# A nanobody against an IS200/IS605 family transposase

The target was an IS200/IS605 family transposase from Bacteroidota.

Target sequence: MANPYKKVYLHIVFAVKHRQALLGKDWRDKVFAYIAGILNKRGHYSLAVNGYNDHVHIFFDYSCKELISDLVREIKKASNQYIVENIFTKNKFEWHNGYAVFSVGYRDKEIF

Starting nanobody, numbered sequentially along the chain: QVQLVESGGGLVQAGASLRLSCAASGSVSSDVLKSMGWYRQAPGKQRELVAAIFLNFPYTNYADSVKGRFTISRDRAKNMVYLQMNSLKPEDTAVYYCNFAVLYDDGKEESWGQGTQVTVSS

Computed backbone of the complex, before any changes:
């Protein structure tokens, strides 16, 4: 008997720490694309990365090959470095400690 | 520590509305990511998320089964969170729990209310 096929779709949310270093409209899409790249390089499948000036939404097909906490740590570390190296903002940029993760239903996947 | 007190449950007919309230008290660091939400548990089922609201930025998340019918909202001045439940169905019958969560990269801390019963008769 074949094992059932499983898809695990997740929605991760985390926020910018400092009000003085929000995600600028002219560069936030570059950060979102960079995050999508991190997910794909680590063997997940990015469905959508978007957000506003103070938080990020990450929708993806989770490969189940690493802890979600390790993935989030790498996303925050690498994207923070990307922001700093590109001098997107003059102020100190940091992600807020903490994140939420939600499972995404089949119908919610189609809305992304 | 945060203490939570729910109110507003009851017995109603299908199609009716109820508004649940959750009063939060106590202290928590302002330097952490925080959420409040409503979970429910029907007999013999696991506790499930109904709706969540982030306290640090304007985002709400809803279970598929309640989208378009339920609305979570917040009164920041009163430290209150509300769940407006419209077009109630018998399937919504459950104990509803208020939740407060402090979220860290390496874990979370949660506080739960005592729960309030919502019963929807056909």
């Amino acid at each position: 008997m074949a094992n059932p096929y499983k898809k695990v779709y997740l929605h991760i949310v985390f926020a910018v720490k400092h009000r003085q270093a929000l995600l600028g409209k002219d560069w936030r899409d570059k950060v979102f694309a960079y995050i999508a790249g991190i997910l794909n390089k680590r063997g997940h499948y990015s469905l959508a990365v978007n957000g506003y000036n103070d938080h990020v939404h990450i929708f993806f097909d989770y490969s189940c090959k690493e802890l979600i906490s390790d993935l989030v740590r790498e996303i925050k570390k690498a994207s923070n470095q990307y922001i700093v190296e590109n001098i997107f903002t003059k102020n100190k940029f940091e992600w807020h400690n903490g994140y939420a993760v939600f499972s995404v239903g089949y119908r919610d996947k189609e809305i992304f | 520590q945060v203490q939570l007190v729910e109110s507003g449950g009851g017995l109603v007919q299908a199609g009716a509305s109820l508004r649940l309230s959750c009063a939060a008290s106590g202290s928590v660091s302002s330097d952490v990511l925080k959420s409040m939400g409503w979970y429910r548990q029907a007999p013999g089922k696991q506790r499930e998320l109904v709706a969540a609201i982030f306290l640090n930025f304007p985002y709400t998340n809803y279970a598929d089964s309640v989208k378009g019918r339920f609305t979570i909202s917040r009164d920041r001045a009163k430290n209150m969170v509300y769940l407006q439940m419209n077009s109630l169905k018998p399937e919504d019958t459950a104990v509803y729990y208020c939740n407060f969560a402090v979220l860290y990269d390496d874990g979370k801390e949660e506080s739960w209310g005592q729960g309030t019963q919502v019963t929807v008769s056909s």

All structures and binding effects described here were computed, not measured.

## The CDR2 and CDR3 contacts

In the first trial, N56R/F57Y was predicted to impair binding severely. In CDR2, Phe57 had rested on the target's Val13, Ala15 and His55; the tyrosine lay against Ala15 and Asp54 and hydrogen-bonded to the Val16 backbone. Arg56, replacing an asparagine that grazed target His96, bonded to the Lys17 backbone but came close to the target's Arg19. Charge repulsion or the shifted ring could have been responsible.

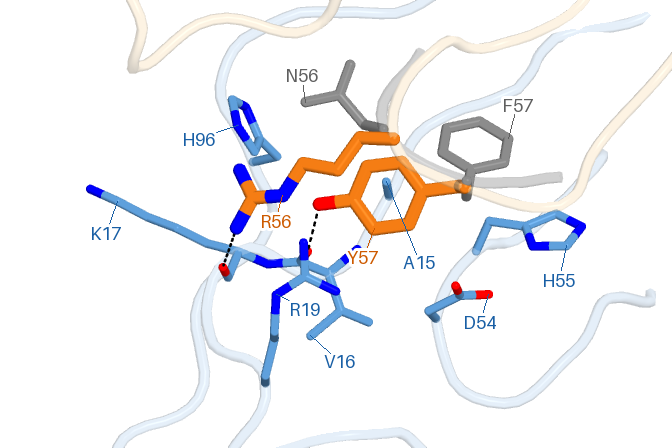
N56R/F57Y near target Ala15, Val16, Lys17, Arg19 and Asp54, with old side chains gray, new ones orange and target residues blue. Here and below, any dashes link polar atoms that lie close in one sampled model; some don't hold up in repeat predictions, and the text doesn't count them.

Carrying D105E, the binder was expected to bind far worse than the running best, still the starting design. Asp105 in CDR3 formed a salt bridge with the target's helical Lys76 and hydrogen bonds involving Asn97 and Gly98 in a target loop. Glutamate kept the salt bridge and the Gly98 bond but lost the backbone hydrogen bond to Asn97. The extra methylene may have prevented all three from forming together.

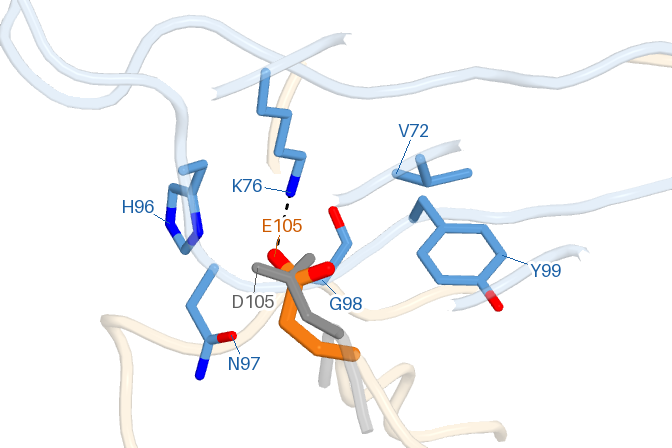
D105E with target Lys76, Asn97 and Gly98.

For the N61V/D105I variant, predicted affinity fell steeply. Asn61 in CDR2 had touched target Phe102, but the variant could not be placed reliably on the target. Isoleucine cannot pair with Lys76 as aspartate did, which is a plausible cause, although the valine may have contributed.

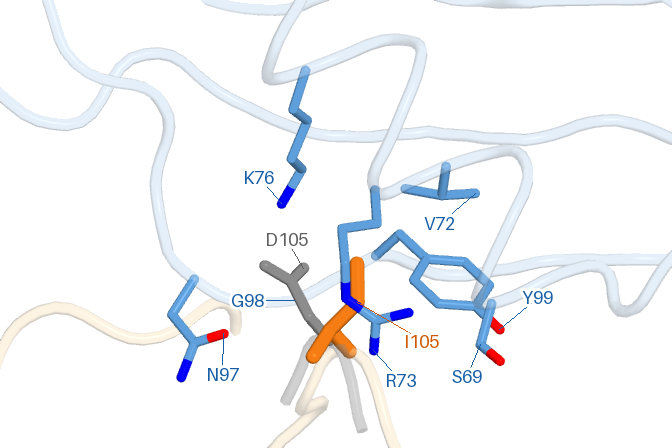
D105I with target Lys76, Asn97 and Gly98.

The N56Y/L103G change seemed to hurt badly in the model, which again found no convincing binding mode. Glycine removed the CDR3 side chain that had covered target Tyr99 and Ala100, and probably loosened the loop. That cost could not be separated from the added bulk at binder position 56.

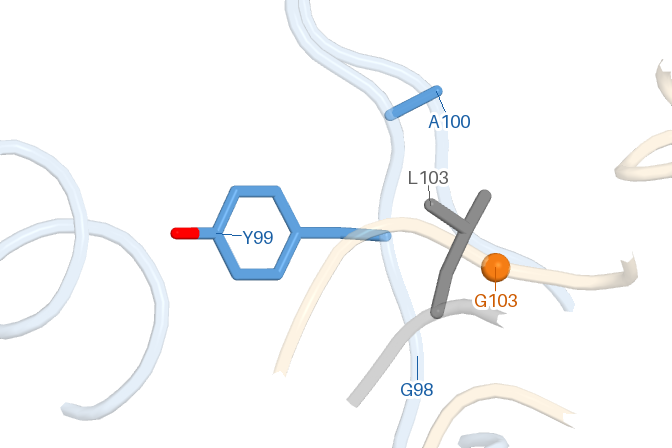
L103G with target Gly98, Tyr99 and Ala100.

F57Q was predicted to weaken binding greatly, and left the nanobody's placement uncertain. The phenylalanine had covered a largely nonpolar patch formed by target Val13, Ala15 and His55. A polar amide would presumably gain little there in return for shedding its water.

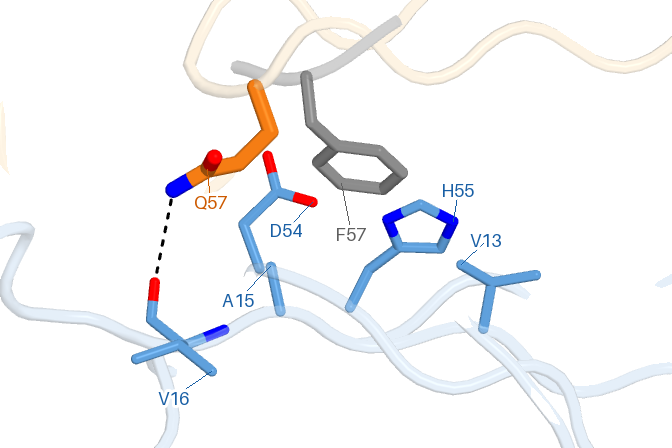
F57Q with target Val13, Ala15 and His55.

With F54Y, the binder was computed to bind much worse than the running best, and no dependable complex emerged. Phe54 in CDR2 sat against Val13, Ala100 and Phe102 on the target's strands. Tyrosine adds only a hydroxyl, so this hydrophobic site probably had neither room nor a partner for it.

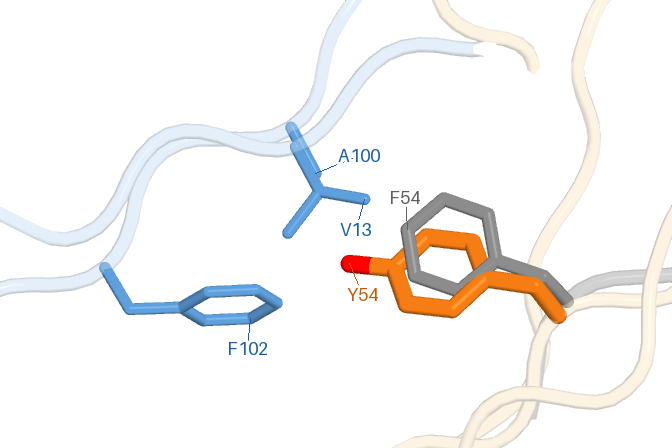
F54Y with target Val13, Ala100 and Phe102.

## The His96–Tyr99 loop and the Phe102 strand

For L33S, modelled affinity fell. Leu33 in CDR1 had lain across target Gly98 and Tyr99. Serine kept the Gly98 contact and hydrogen-bonded to the backbone of Asn97 and Gly98, while the binder's Asp31 and Asn56 gained bonds to target His96. These polar gains apparently did not repay the lost packing on Tyr99.

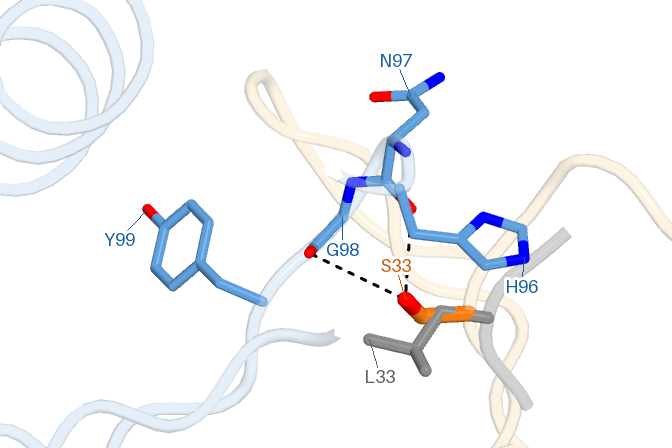
L33S with target His96, Asn97, Gly98 and Tyr99.

The N61Y change was predicted to help, and it became the running best. Both side chains contacted target Phe102, but an aromatic ring probably covered it more fully than the short amide. The nearby binder residue Tyr59 also shifted its packing from target His11 to Val13.

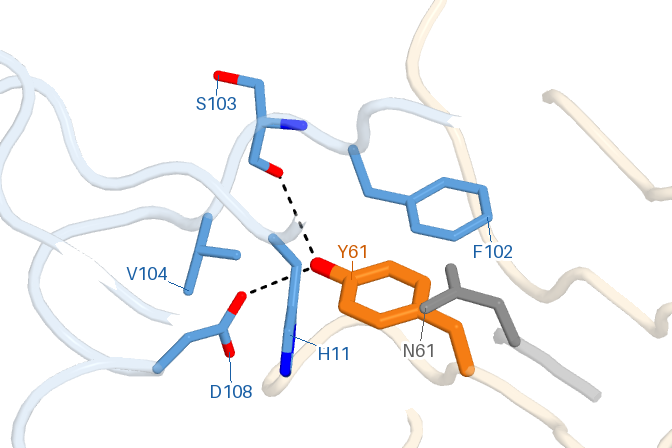
N61Y with target His11 and Phe102.

Y104E probably impaired binding, according to the calculation. At this CDR3 position, tyrosine and glutamate alike only brushed target Asn97, Gly98 and Tyr99, so the contacts did not explain the loss. A new negative charge beside the binder's own Asp105 may have disturbed the loop.

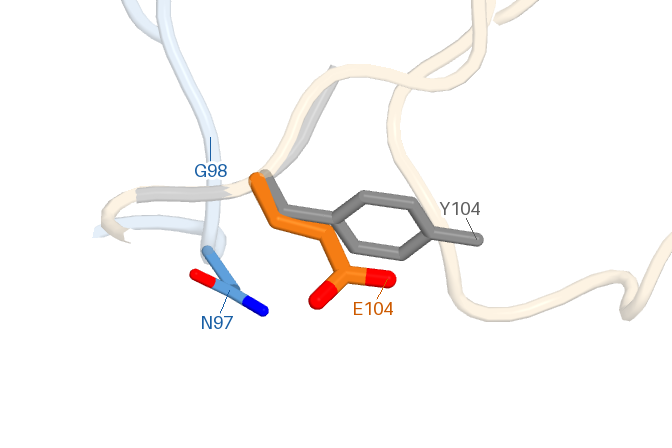
Y104E with target Asn97 and Gly98.

Carrying V32G, the binder was expected to bind better than the running best, and the substitution was kept alongside N61Y. Neither residue made more than glancing contact, but the CDR1 neighbors changed. Asp31 gained a hydrogen bond to target Asn97, and Leu33 gained a backbone-to-backbone bond with Asn97 and packing on His96. Glycine's flexibility may have let CDR1 settle against the target loop, outweighing contacts lost between binder Ala52 and target Phe102, and between binder Phe54 and target Val13.

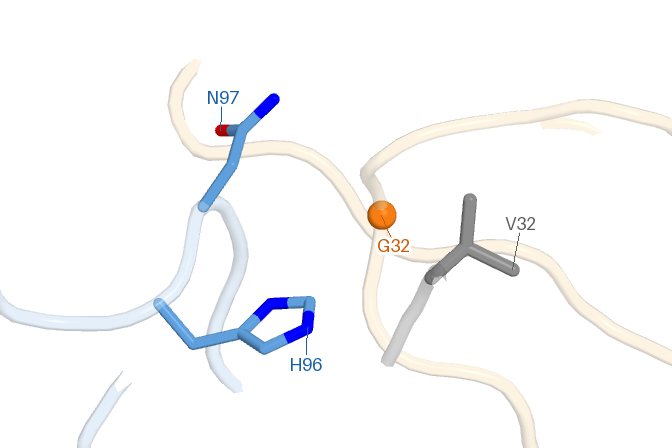
V32G with target His96 and Asn97.

When D105E was tried on this new background, predicted affinity dropped sharply. The salt bridge to target Lys76 and the bond to Gly98 survived, but the backbone bond to Asn97 disappeared again, as did the packing of binder residues 104 and 105 on Asn97. The repeat suggested that side-chain length mattered here as well as charge.

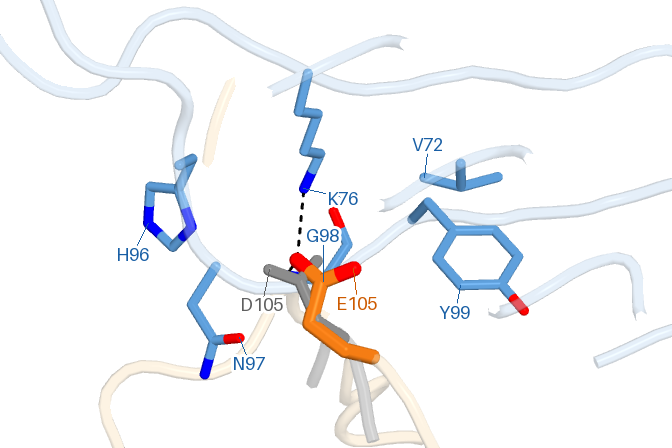
D105E with target Lys76, Asn97 and Gly98.

The Y59L change seemed to do little to computed binding and was not retained. Tyr59 in CDR2 had hydrogen-bonded to target His11 and rested on Val13 and His57. Leucine lost the bond but preserved both packing contacts, which implied that nonpolar coverage was this position's main contribution.

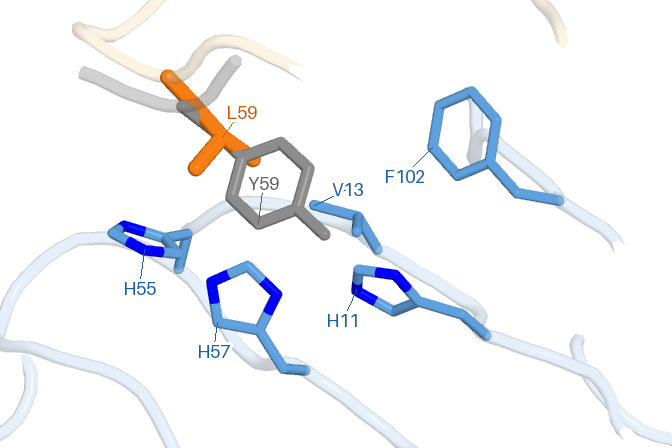
Y59L with target His11, Val13 and His57.

L33F was predicted to impair binding. Phenylalanine still reached target Gly98 and Tyr99, but gave up leucine's His96 contact and its backbone bond with Asn97. Binder Asp31 lost its own bond to Asn97, and binder Tyr59 left target Val13. The ring may have pushed CDR1 away; together with the serine result, this pointed to a medium-sized hydrophobic residue.

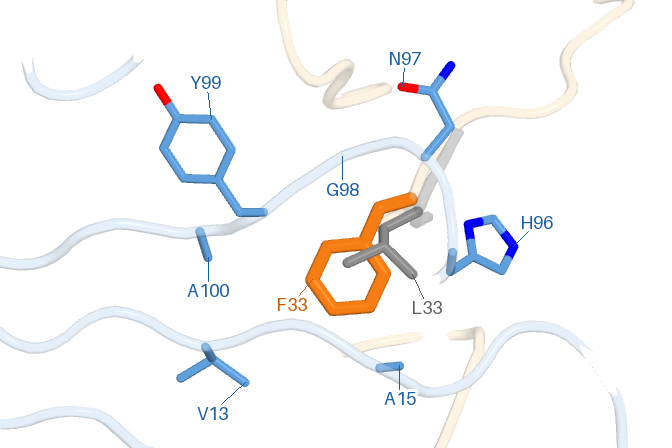
L33F with target His96, Asn97, Gly98 and Tyr99.

## Around target His55 and the rim of the interface

Carrying F57L/K108T, the binder was modelled to bind about as well as the running best, which stayed unchanged. Of phenylalanine's three target partners, leucine kept only His55, and binder position 108 made no lasting contact before or after. Binder Tyr59 picked up target His11 and Phe102, and Asn56 bonded to target His96, while Leu33 lost its His96 contact. These gains and losses may have cancelled.

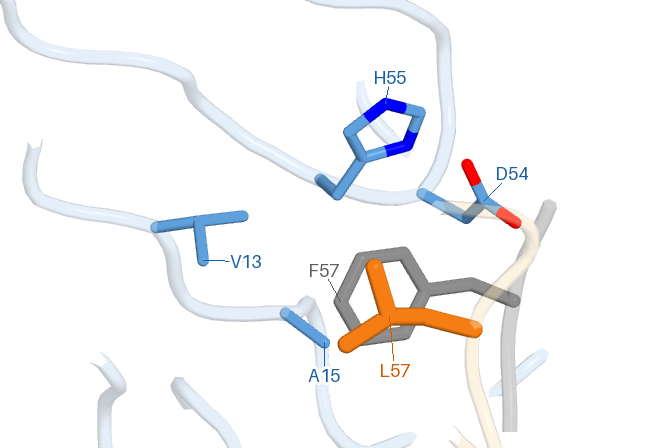
F57L with target Val13, Ala15 and His55.

For F57I alone, predicted affinity rose, giving a new running best. Isoleucine also kept only the target His55 contact, and binder Leu33 again left His96. However, binder Pro58 now lay against His55, and Tyr59 against target His11. A compact, branched hydrophobe may have let this stretch of CDR2 sit closer, although the contacts did not clearly explain why the leucine variant had not gained too.

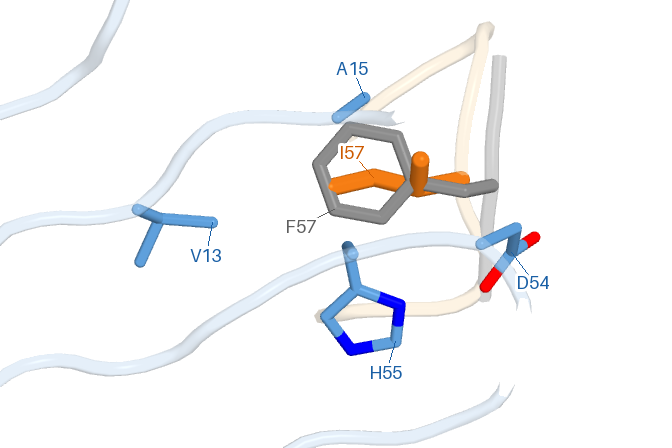
F57I with target Val13, Ala15 and His55.

The S35M/N56Q change seemed to help in the model, and both substitutions were carried forward. In CDR1, Met35 just reached target Phe102, where serine had made no regular contact. Gln56 skimmed target Arg19 and Asp54 as well as the His96 that asparagine had grazed. Such light contacts explained little, and neither substitution could be credited alone.

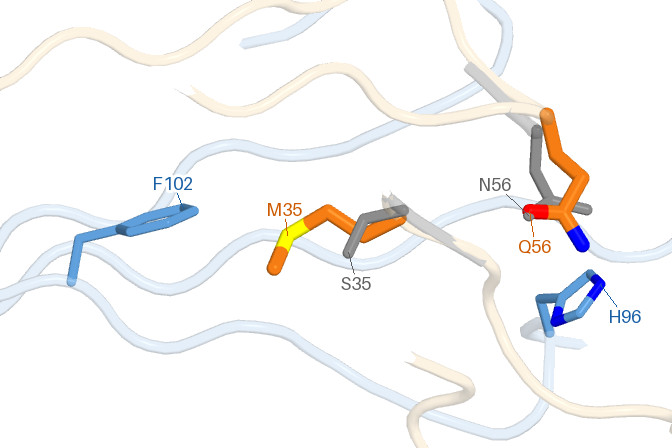
S35M/N56Q with target His96 and Phe102.

G32N was computed to weaken binding. Asparagine packed on target Asn97, but binder Asp31 lost its packing and hydrogen bond there, and Leu33 slipped off target Tyr99. New contacts from binder Asp31, Phe54 and Leu103 to target His96, Val13 and Gly98, respectively, did not appear to compensate. As with valine, a side chain at position 32 seemed to hinder its neighbors.

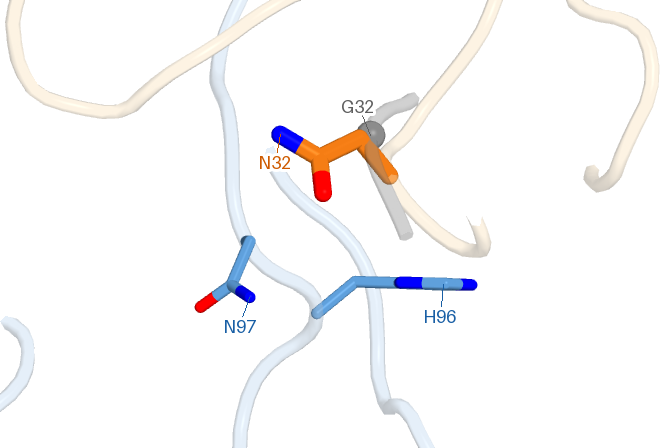
G32N with target His96 and Asn97.

With Y61K, the binder was expected to bind much like the running best, so tyrosine stayed. Lysine still lay against target Phe102 and added a hydrogen bond to His11, while binder Phe54 regained target Val13. Its long aliphatic stem, helped by the new bond, probably stood in for the ring.

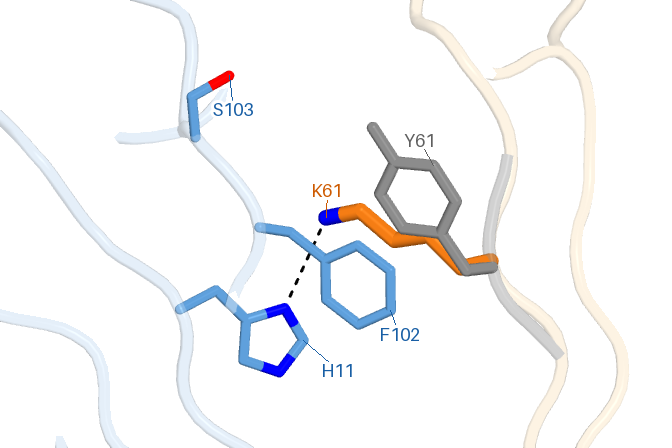
Y61K with target His11 and Phe102.

For P58D, predicted affinity stayed roughly level, and proline was retained. Pro58 had rested on target His55, whereas aspartate only grazed His55 and Asp54. That packing therefore seemed dispensable, and could not by itself account for the earlier gain from F57I.

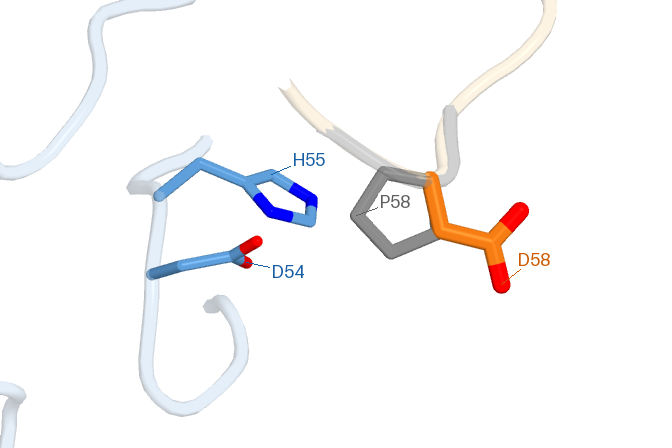
P58D with target Asp54 and His55.

## The overall best design

The best design combined V32G, S35M, N56Q, F57I and N61Y. It was predicted to bind far better than the starting nanobody, and its interface was modelled with confidence.

Final sequence: QVQLVESGGGLVQAGASLRLSCAASGSVSSDGLKMMGWYRQAPGKQRELVAAIFLQIPYTYYADSVKGRFTISRDRAKNMVYLQMNSLKPEDTAVYYCNFAVLYDDGKEESWGQGTQVTVSS

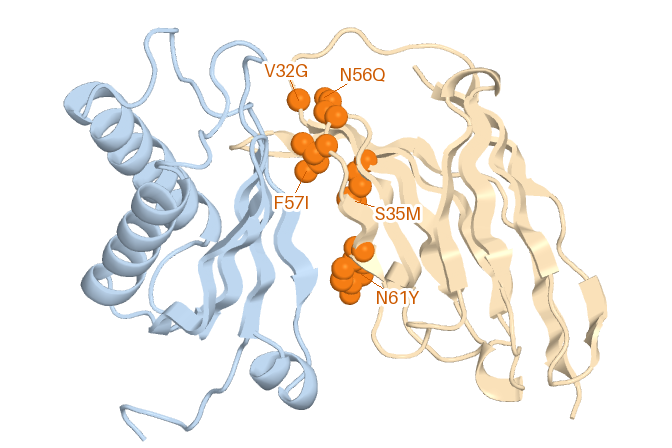
The whole final complex, with the target pale blue, the binder pale orange and side chains that differ from the start as orange spheres.

## What this target wants from a binder

The predictions favor hydrophobic coverage of the target's strands. Binder position 54 preferred phenylalanine against target Ala100 and Phe102, without an added hydroxyl. Position 57, beside target His55, did best with isoleucine and very poorly with glutamine. Position 59 accepted tyrosine or leucine over target Val13 and His57, and position 61 suited a side chain with good reach across target Phe102, either tyrosine or lysine.

At the target's Asn97–Tyr99 loop, the predictions favor a close fit. Binder Asp105 linked that loop to Lys76, and even glutamate was a poor replacement. Leucine at 33 beat both a smaller polar residue and a larger aromatic one, while glycine at 32 appeared to let Asp31 and Leu33 hydrogen-bond to target Asn97. Binder Tyr104 is better kept than made acidic.

Binder Leu103 on target Tyr99 and Ala100 is probably worth preserving, and arginine at 56 near target Arg19 worth avoiding, though both were tested only in pairs, as was the favorable Met35/Gln56 combination. Two framework contacts, Leu49 on target Phe102 and the Lys67 salt bridge to target Asp108, were present at both start and finish but went untested. Throughout, extra hydrogen bonds did not guarantee better predicted binding when they came at the cost of nonpolar packing.